# A minibinder for a Deltaproteobacteria acyl carrier protein

The target is an acyl carrier protein from a Deltaproteobacteria bacterium.

Target sequence: MGSGRHSPRRVPPVSGRWGMEEFVEADVRRLVADHLGVGTEELVAEVSLRDELAADSLDLVELAMALEAEFAIVVPERILDQVRTYGDLVQATGLLIRTRCEEEAGGAERPLRMWVRITPPAGGSAGTLERTGWLTPYTAETVAEDALRAGDGARLELTVAASTVEGLAQVRQQFARLGKRGVQVTVRRDHRPPELPVQSTADRVA

Starting binder: MTAREFYEKYGEDYAIDEIEWVDNPDGTVNMKITLAPRPGKPGLPPEPVRLDFPSAEEAEAFLLELARLFR

Structure prediction before any mutation:
Amino acid sequence: MGSGRHSPRRVPPVSGRWGMEEFVEADVRRLVADHLGVGTEELVAEVSLRDELAADSLDLVELAMALEAEFAIVVPERILDQVRTYGDLVQATGLLIRTRCEEEAGGAERPLRMWVRITPPAGGSAGTLERTGWLTPYTAETVAEDALRAGDGARLELTVAASTVEGLAQVRQQFARLGKRGVQVTVRRDHRPPELPVQSTADRVA
Amino acid sequence: MTAREFYEKYGEDYAIDEIEWVDNPDGTVNMKITLAPRPGKPGLPPEPVRLDFPSAEEAEAFLLELARLFR
Repeated sequence: MGSGRHSPRRVPPVSGRWGMEEFVEADVRRLVADHLGVGTEELVAEVSLRDELAADSLDLVELAMALEAEFAIVVPERILDQVRTYGDLVQATGLLIRTRCEEEAGGAERPLRMWVRITPPAGGSAGTLERTGWLTPYTAETVAEDALRAGDGARLELTVAASTVEGLAQVRQQFARLGKRGVQVTVRRDHRPPELPVQSTADRVA
Repeated sequence: MTAREFYEKYGEDYAIDEIEWVDNPDGTVNMKITLAPRPGKPGLPPEPVRLDFPSAEEAEAFLLELARLFR
């Protein structure tokens, strides 16, 4: 997403930034590994769930149910039938989550765009982490975990696309407990958020 | 400064552009509010307004009242 084009990020030098799919993919990876009894390193995009990971039809149904519970989505049987690889599953899950979030936002209440910077404490060897994506309960928890992993004295800076001034208070509350864990939290409401590339989708599925 | 005083000073001519909320370890809050002129209103943006609150509860009360006034 960007200015004046289908994906108008005019100067994304090299997007090393994660989007919604990176948040989704981490949880999908965990669920698949747990349900199929495989190591997370075996889950490359091209791996066949049936032929290479030995998933049967019951495994796929149970996995779909786990995804539905984790992400509060509905996985239509027709979509599940078209999934062959781990990459297909990640993509389908991401599409369903985006569709749910956009529909729940209904008019003015779409998920907020967010930009995150996590700066580790002075003297640590870790580098500053920057991420972009949508603010959802899942991504908020992932961001909080990353901030805590950076250590006592880390700074979490979160910038969200403007919705309302009340919305800022709600966003801040999601991260307020990190202060007791030694993380300094800064939340900004920006009227004009930076643009992000729009992921390719065929159509919206309700 | 109260949310009412803030609104009386800025609300007719400006809209809220950015808000920065910083939670400090001692429980105090720093807030910075950046303003932009409303459409059709002449003038330069003022300097950002910096506010300090003794607690998150007071900062939240200010912010919610400000939202009500600027609605």

All structures and binding effects here are predictions, and experiments might show otherwise.

## Trial 1: W21L

The model estimates that W21L leaves binding about unchanged. On the binder's first strand, leucine keeps tryptophan's packing against target R172 and its backbone hydrogen bond to target V187, and also touches target L168. The indole ring appears dispensable. The starting design remains the template, the best design so far, on which each trial builds.

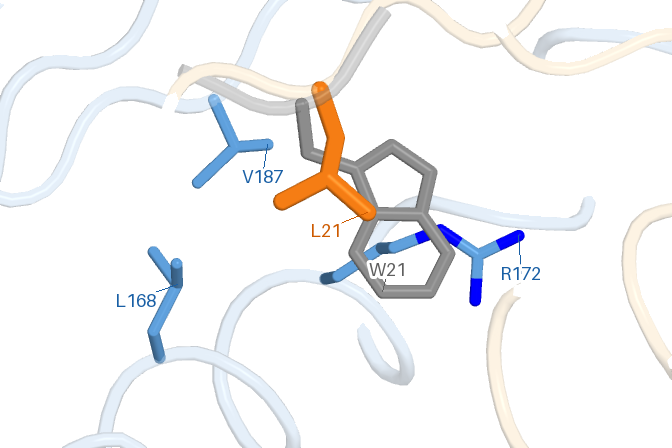
W21L beside target L168, R172 and V187, with the old side chain gray, the new one orange and target residues blue. In every panel, a dashed line is a polar contact in that particular model; a bond that most other predictions lack is treated as absent in the text.

## Trial 2: E20Y

Carrying E20Y, the binder is predicted to bind far worse than the template. The glutamate lies against target T186 and forms a salt bridge with R188. Tyrosine removes the charge and adds bulk, but the variant cannot be placed reliably, so the cause is uncertain.

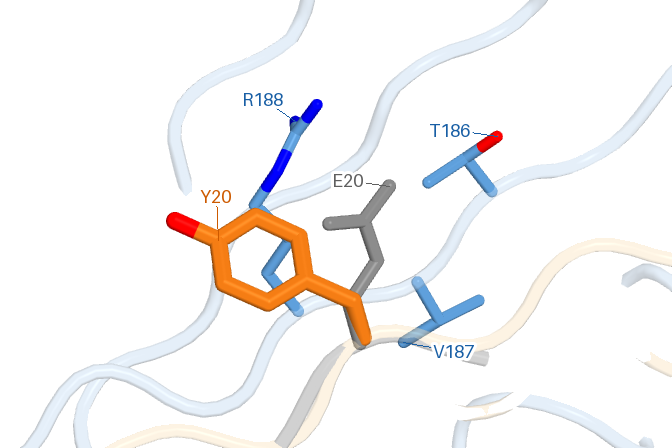
E20Y laid onto the earlier design's pose, near target T186 and R188.

## Trial 3: V22T

For V22T, the prediction is improved binding. Threonine preserves valine's contact with target Q184 and replaces packing against T186 with a hydrogen bond. A similarly branched side chain bearing a hydroxyl plausibly suits these polar neighbors better. This variant becomes the template.

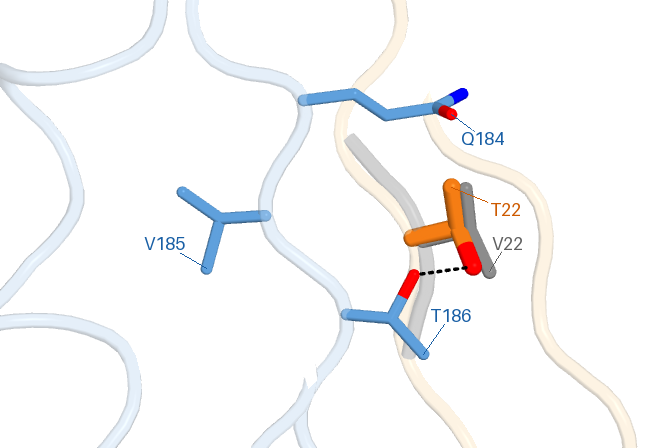
V22T beside target Q184, V185 and T186.

## Trial 4: E18S/E60Q

With E18S/E60Q in place, the binder is expected to hold the target much as before. Serine touches target D190 and removes a negative charge from its vicinity. Glutamine, on the binder's second helix, rests against target A169, which glutamate only grazed. These contacts bring no evident net benefit, and the pair is set aside.

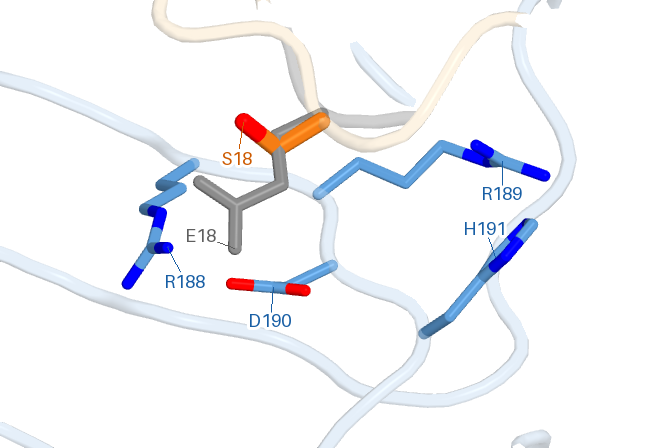
E18S beside target R188, D190 and H191.

## Trial 5: A67K

Checked in silico, A67K looks like a large downgrade. This alanine in the second helix sits against target V165. A long, charged lysine probably fits that nonpolar contact poorly, though there is no dependable structure to confirm it.

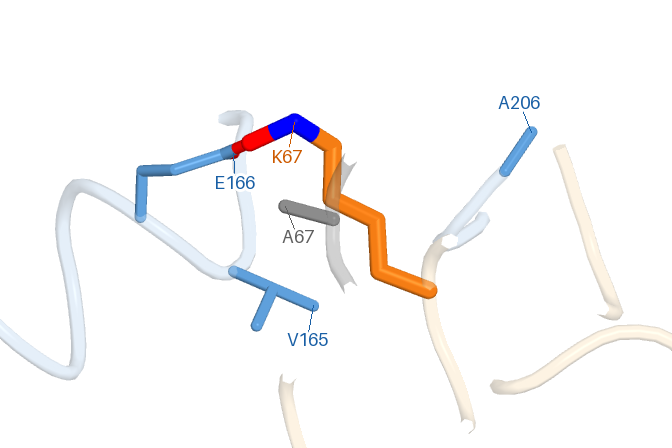
A67K near target V165 and E166.

## Trial 6: D17E/E60Y

The model estimates that D17E/E60Y diminishes binding. Binder residue 17 trades packing against target H191 for a backbone hydrogen bond to it. The tyrosine meets target A169, while binder L63 loses touch with target L168. The ring may disturb helix packing, but either mutation could be responsible.

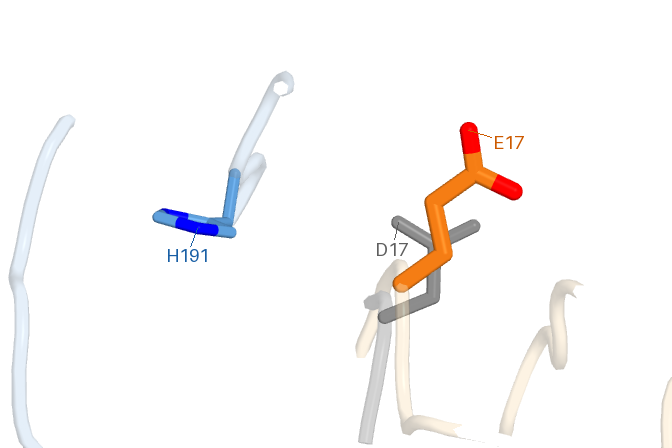
D17E beside target H191.

## Trial 7: A56M

Carrying A56M, the binder is predicted to bind worse than the template. The alanine, also in the second helix, only brushes target R172. There may be too little room for methionine, although its placement is too uncertain to tell.

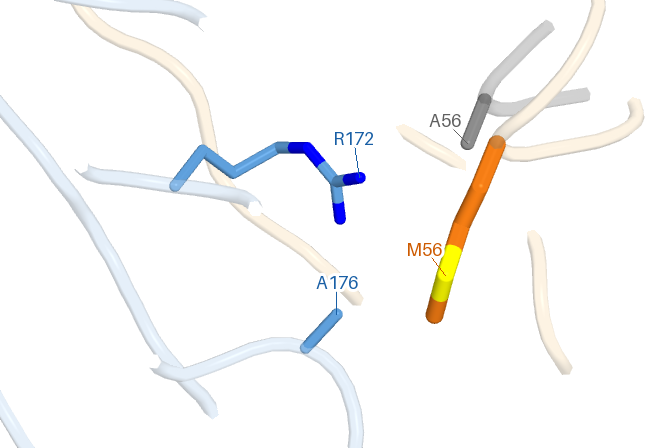
A56M near target R172 and A176.

## Trial 8: D17Y

For D17Y, the computed verdict is weakened binding. Tyrosine lies against target H191 just as aspartate does, and binder L63 and A67 gain contacts with target A169 and E166, respectively. The contacts do not explain the decline.

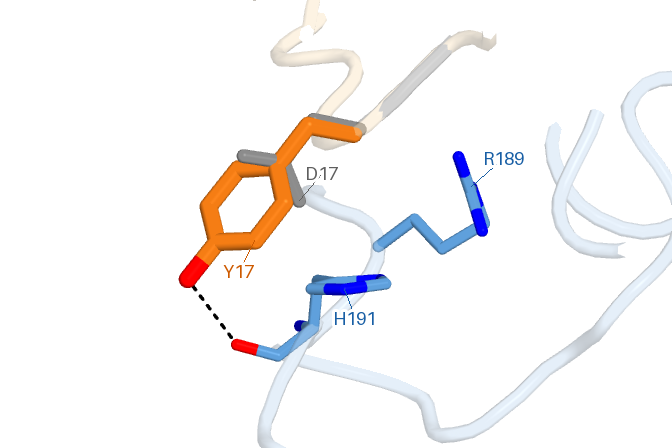
D17Y near target R189 and H191, with the old binder laid onto the new pose.

## Trial 9: W21A/E60Q

Once W21A/E60Q is introduced, the binder is predicted to bind far more tightly. Alanine gives up tryptophan's packing against target R172 but keeps the backbone bond to V187. Where glutamate hardly reached target A169, glutamine now hydrogen-bonds to that residue's backbone and to R172 and Q173. Binder D17, D23 and P25 also gain contacts, while L63 and L64 lose some.

E60Q makes none of these hydrogen bonds in trial 4, where W21 is present. Removing the indole may therefore let the glutamine amide, both a donor and an acceptor, reach the target helix, though neither mutation is tested alone. The pair joins V22T in the template.

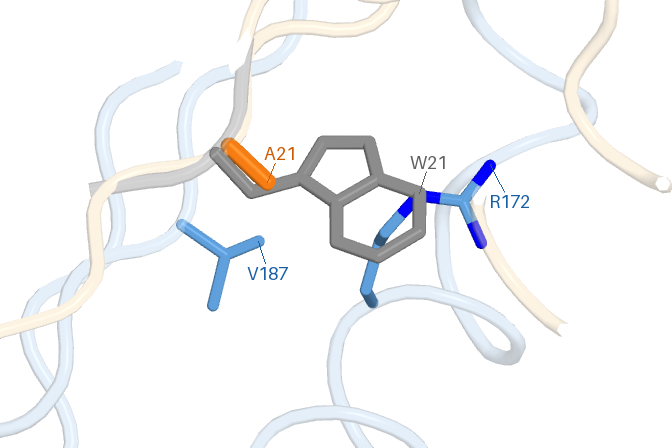
W21A beside target R172 and V187.

## Trial 10: A21D

Assessed computationally, A21D looks like a downgrade. Aspartate retains the backbone bond to target V187 and adds a salt bridge with R172, so the contacts alone do not explain the loss. Stripping water from the carboxylate may cost more than is gained from an arginine already paired with binder D23.

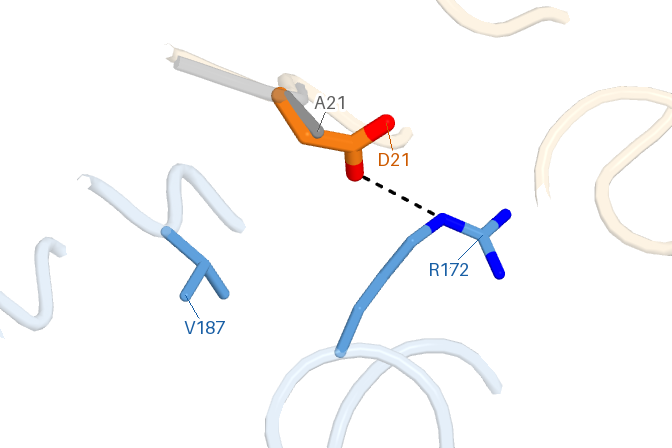
A21D beside target R172 and V187.

## Trial 11: I16L/E20I

The model estimates that I16L/E20I makes little difference to binding. Binder residue 16 loses its packing against target V165 and its hydrogen bond with R189. Residue 20 leaves target T186 but still meets R188, as binder E18 now does. A negative charge at position 20 seems unnecessary. The template stands.

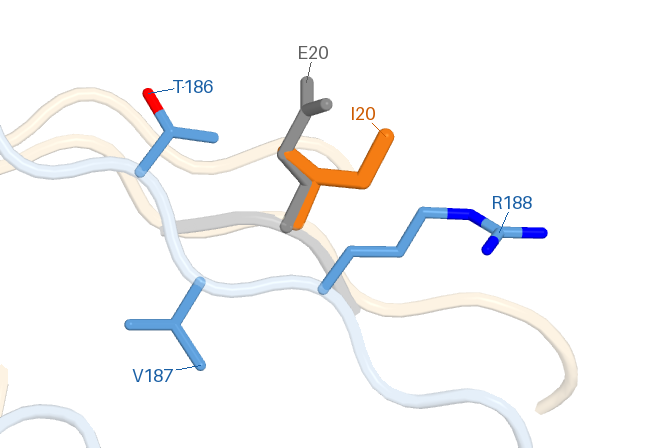
E20I beside target T186, V187 and R188.

## Trial 12: N24I

Carrying N24I, the binder is expected to bind like the template. Asparagine's hydrogen bond to target Q184 gives way to packing against the same residue. The exchange appears roughly even and is not kept.

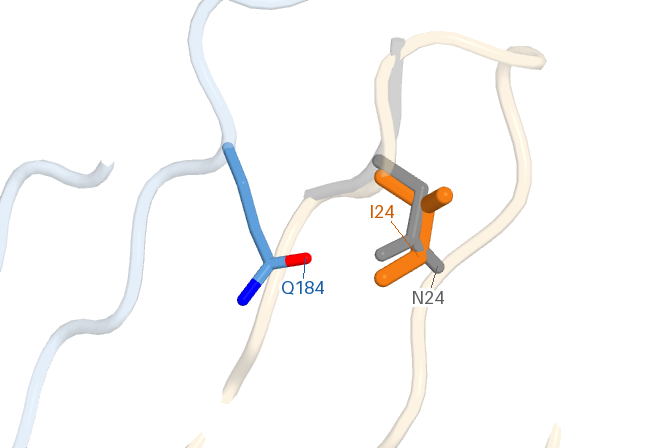
N24I beside target Q184.

## Trial 13: E20S/P25T

For E20S/P25T, predicted binding is essentially unchanged. Serine keeps contact with target R188 but loses T186. In the loop after the binder's strand, threonine touches target G182 and V183, where proline touched G182 and Q184. Both positions seem to have some latitude, and the template stays.

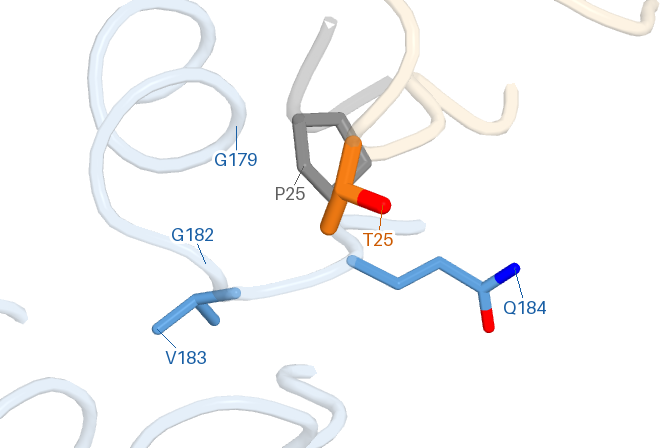
P25T near target G182, V183 and Q184.

## Trial 14: A21F/T22S

With A21F/T22S in place, the modelled binder holds the target far more loosely. Phenylalanine adds packing against target L168, R172 and V187, while serine keeps the hydrogen bond to T186 but loses contact with Q184. Hydrogen bonds from binder D17 to target R189 and binder Q60 to target Q173 disappear. Renewed bulk at position 21 may disrupt them, though the serine could share the blame.

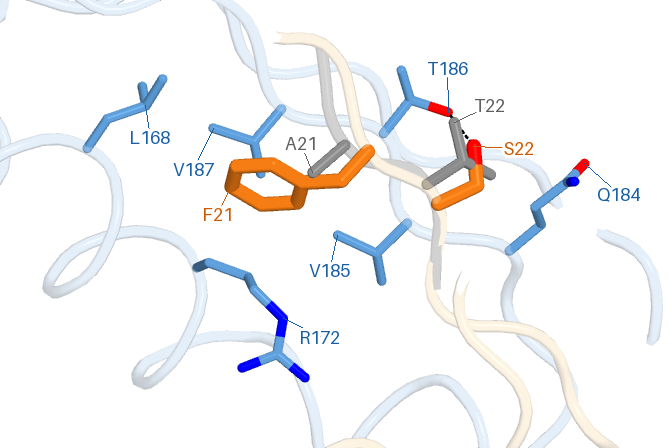
A21F/T22S amid target L168, R172, Q184, T186 and V187.

## Trial 15: I16L

Checked in silico, I16L alone looks like a wash and is not retained. As in trial 11, leucine only skims target V165 and R189, suggesting that isoleucine's packing and backbone-mediated bond there contribute little.

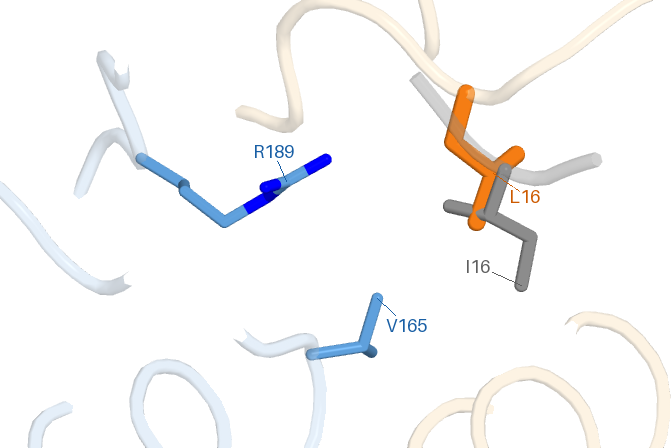
I16L near target V165 and R189.

## Trial 16: A21E/Q60T

The model estimates that A21E/Q60T greatly diminishes binding. No trustworthy pose emerges. Threonine is probably too short to reproduce glutamine's bonds to target A169, R172 and Q173, and glutamate brings charge where aspartate was already unfavorable. Their effects cannot be separated.

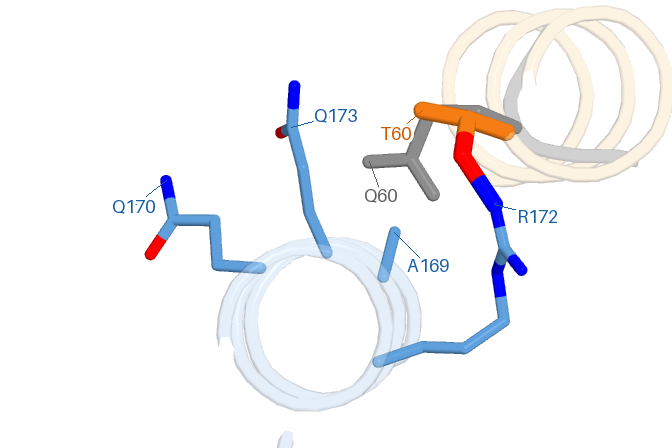
Q60T near target A169, R172 and Q173.

## Trial 17: I19V

Carrying I19V, the binder is predicted to bind like the template, which is retained. The shorter valine loses target V165 but keeps the nonpolar contact with L168 and the backbone bond to R189. These apparently suffice.

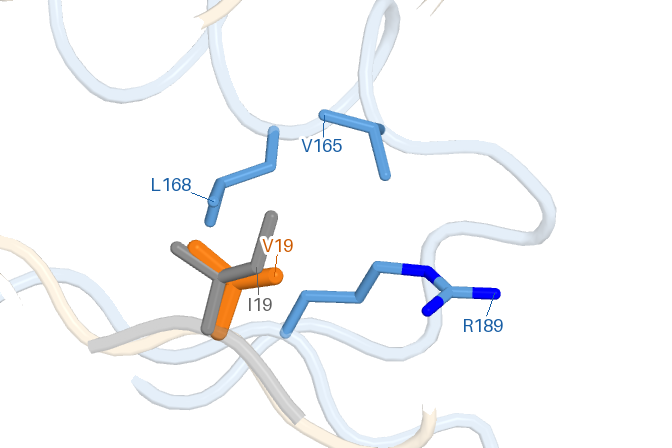
I19V beside target V165, L168 and R189.

## Trial 18: E18P/T22D

For E18P/T22D, the prediction is greatly weakened binding. Proline packs against target R188 and D190, where glutamate made only glancing contact with the target strand. Aspartate keeps the hydrogen bond to target T186 but loses Q184. Binder D17 loses its bond to target R189 and approaches the like-charged D190, while binder I19 loses target V165. Proline, with its constrained backbone and missing amide hydrogen, may distort the strand, but T22D could also contribute.

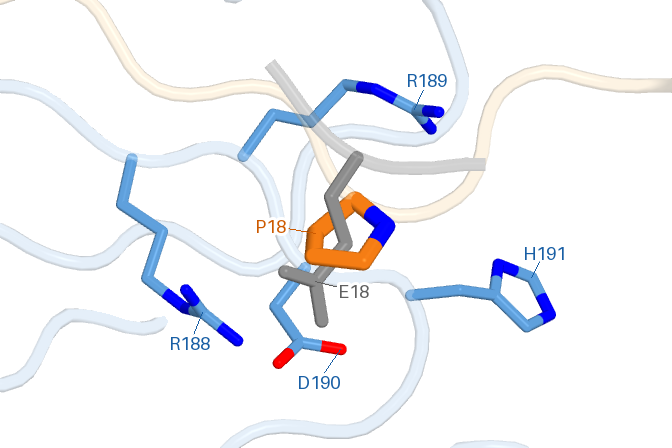
E18P beside target R188, R189 and D190.

## The final design

The best design is W21A/V22T/E60Q, from trial 9. It is predicted to bind far better than the start, with a confidently modelled interface.

Final sequence: MTAREFYEKYGEDYAIDEIEATDNPDGTVNMKITLAPRPGKPGLPPEPVRLDFPSAEEAQAFLLELARLFR

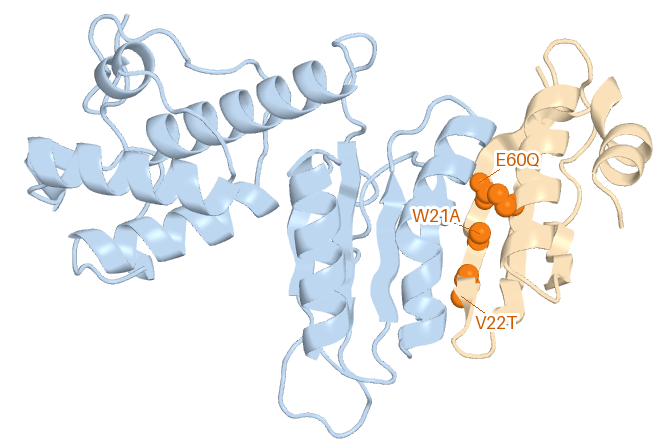
The final complex, with the target pale blue, the binder pale orange and side chains that differ from the start as orange spheres.

## What this target wants

The predictions favor a binder strand paired with the target's strand, with backbone bonds from binder positions 19, 21 and 23 to target R189, V187 and V185. They favor a branched nonpolar residue at 19, threonine at 22 facing target Q184 and T186, and small alanine at 21 together with glutamine at 60, which bonds to the target helix. Binder D23 supplies a salt bridge to target R172, though no alternative is tested. Alanine is preferred to the longer residues tried at helix positions 56 and 67.

Binder positions 16, 20, 24 and 25 accept some variation. The predictions disfavor tyrosine at 17 or 20 and an acid at 21. Paired mutations also caution against phenylalanine at 21, proline at 18, serine or aspartate at 22, and threonine or tyrosine at 60.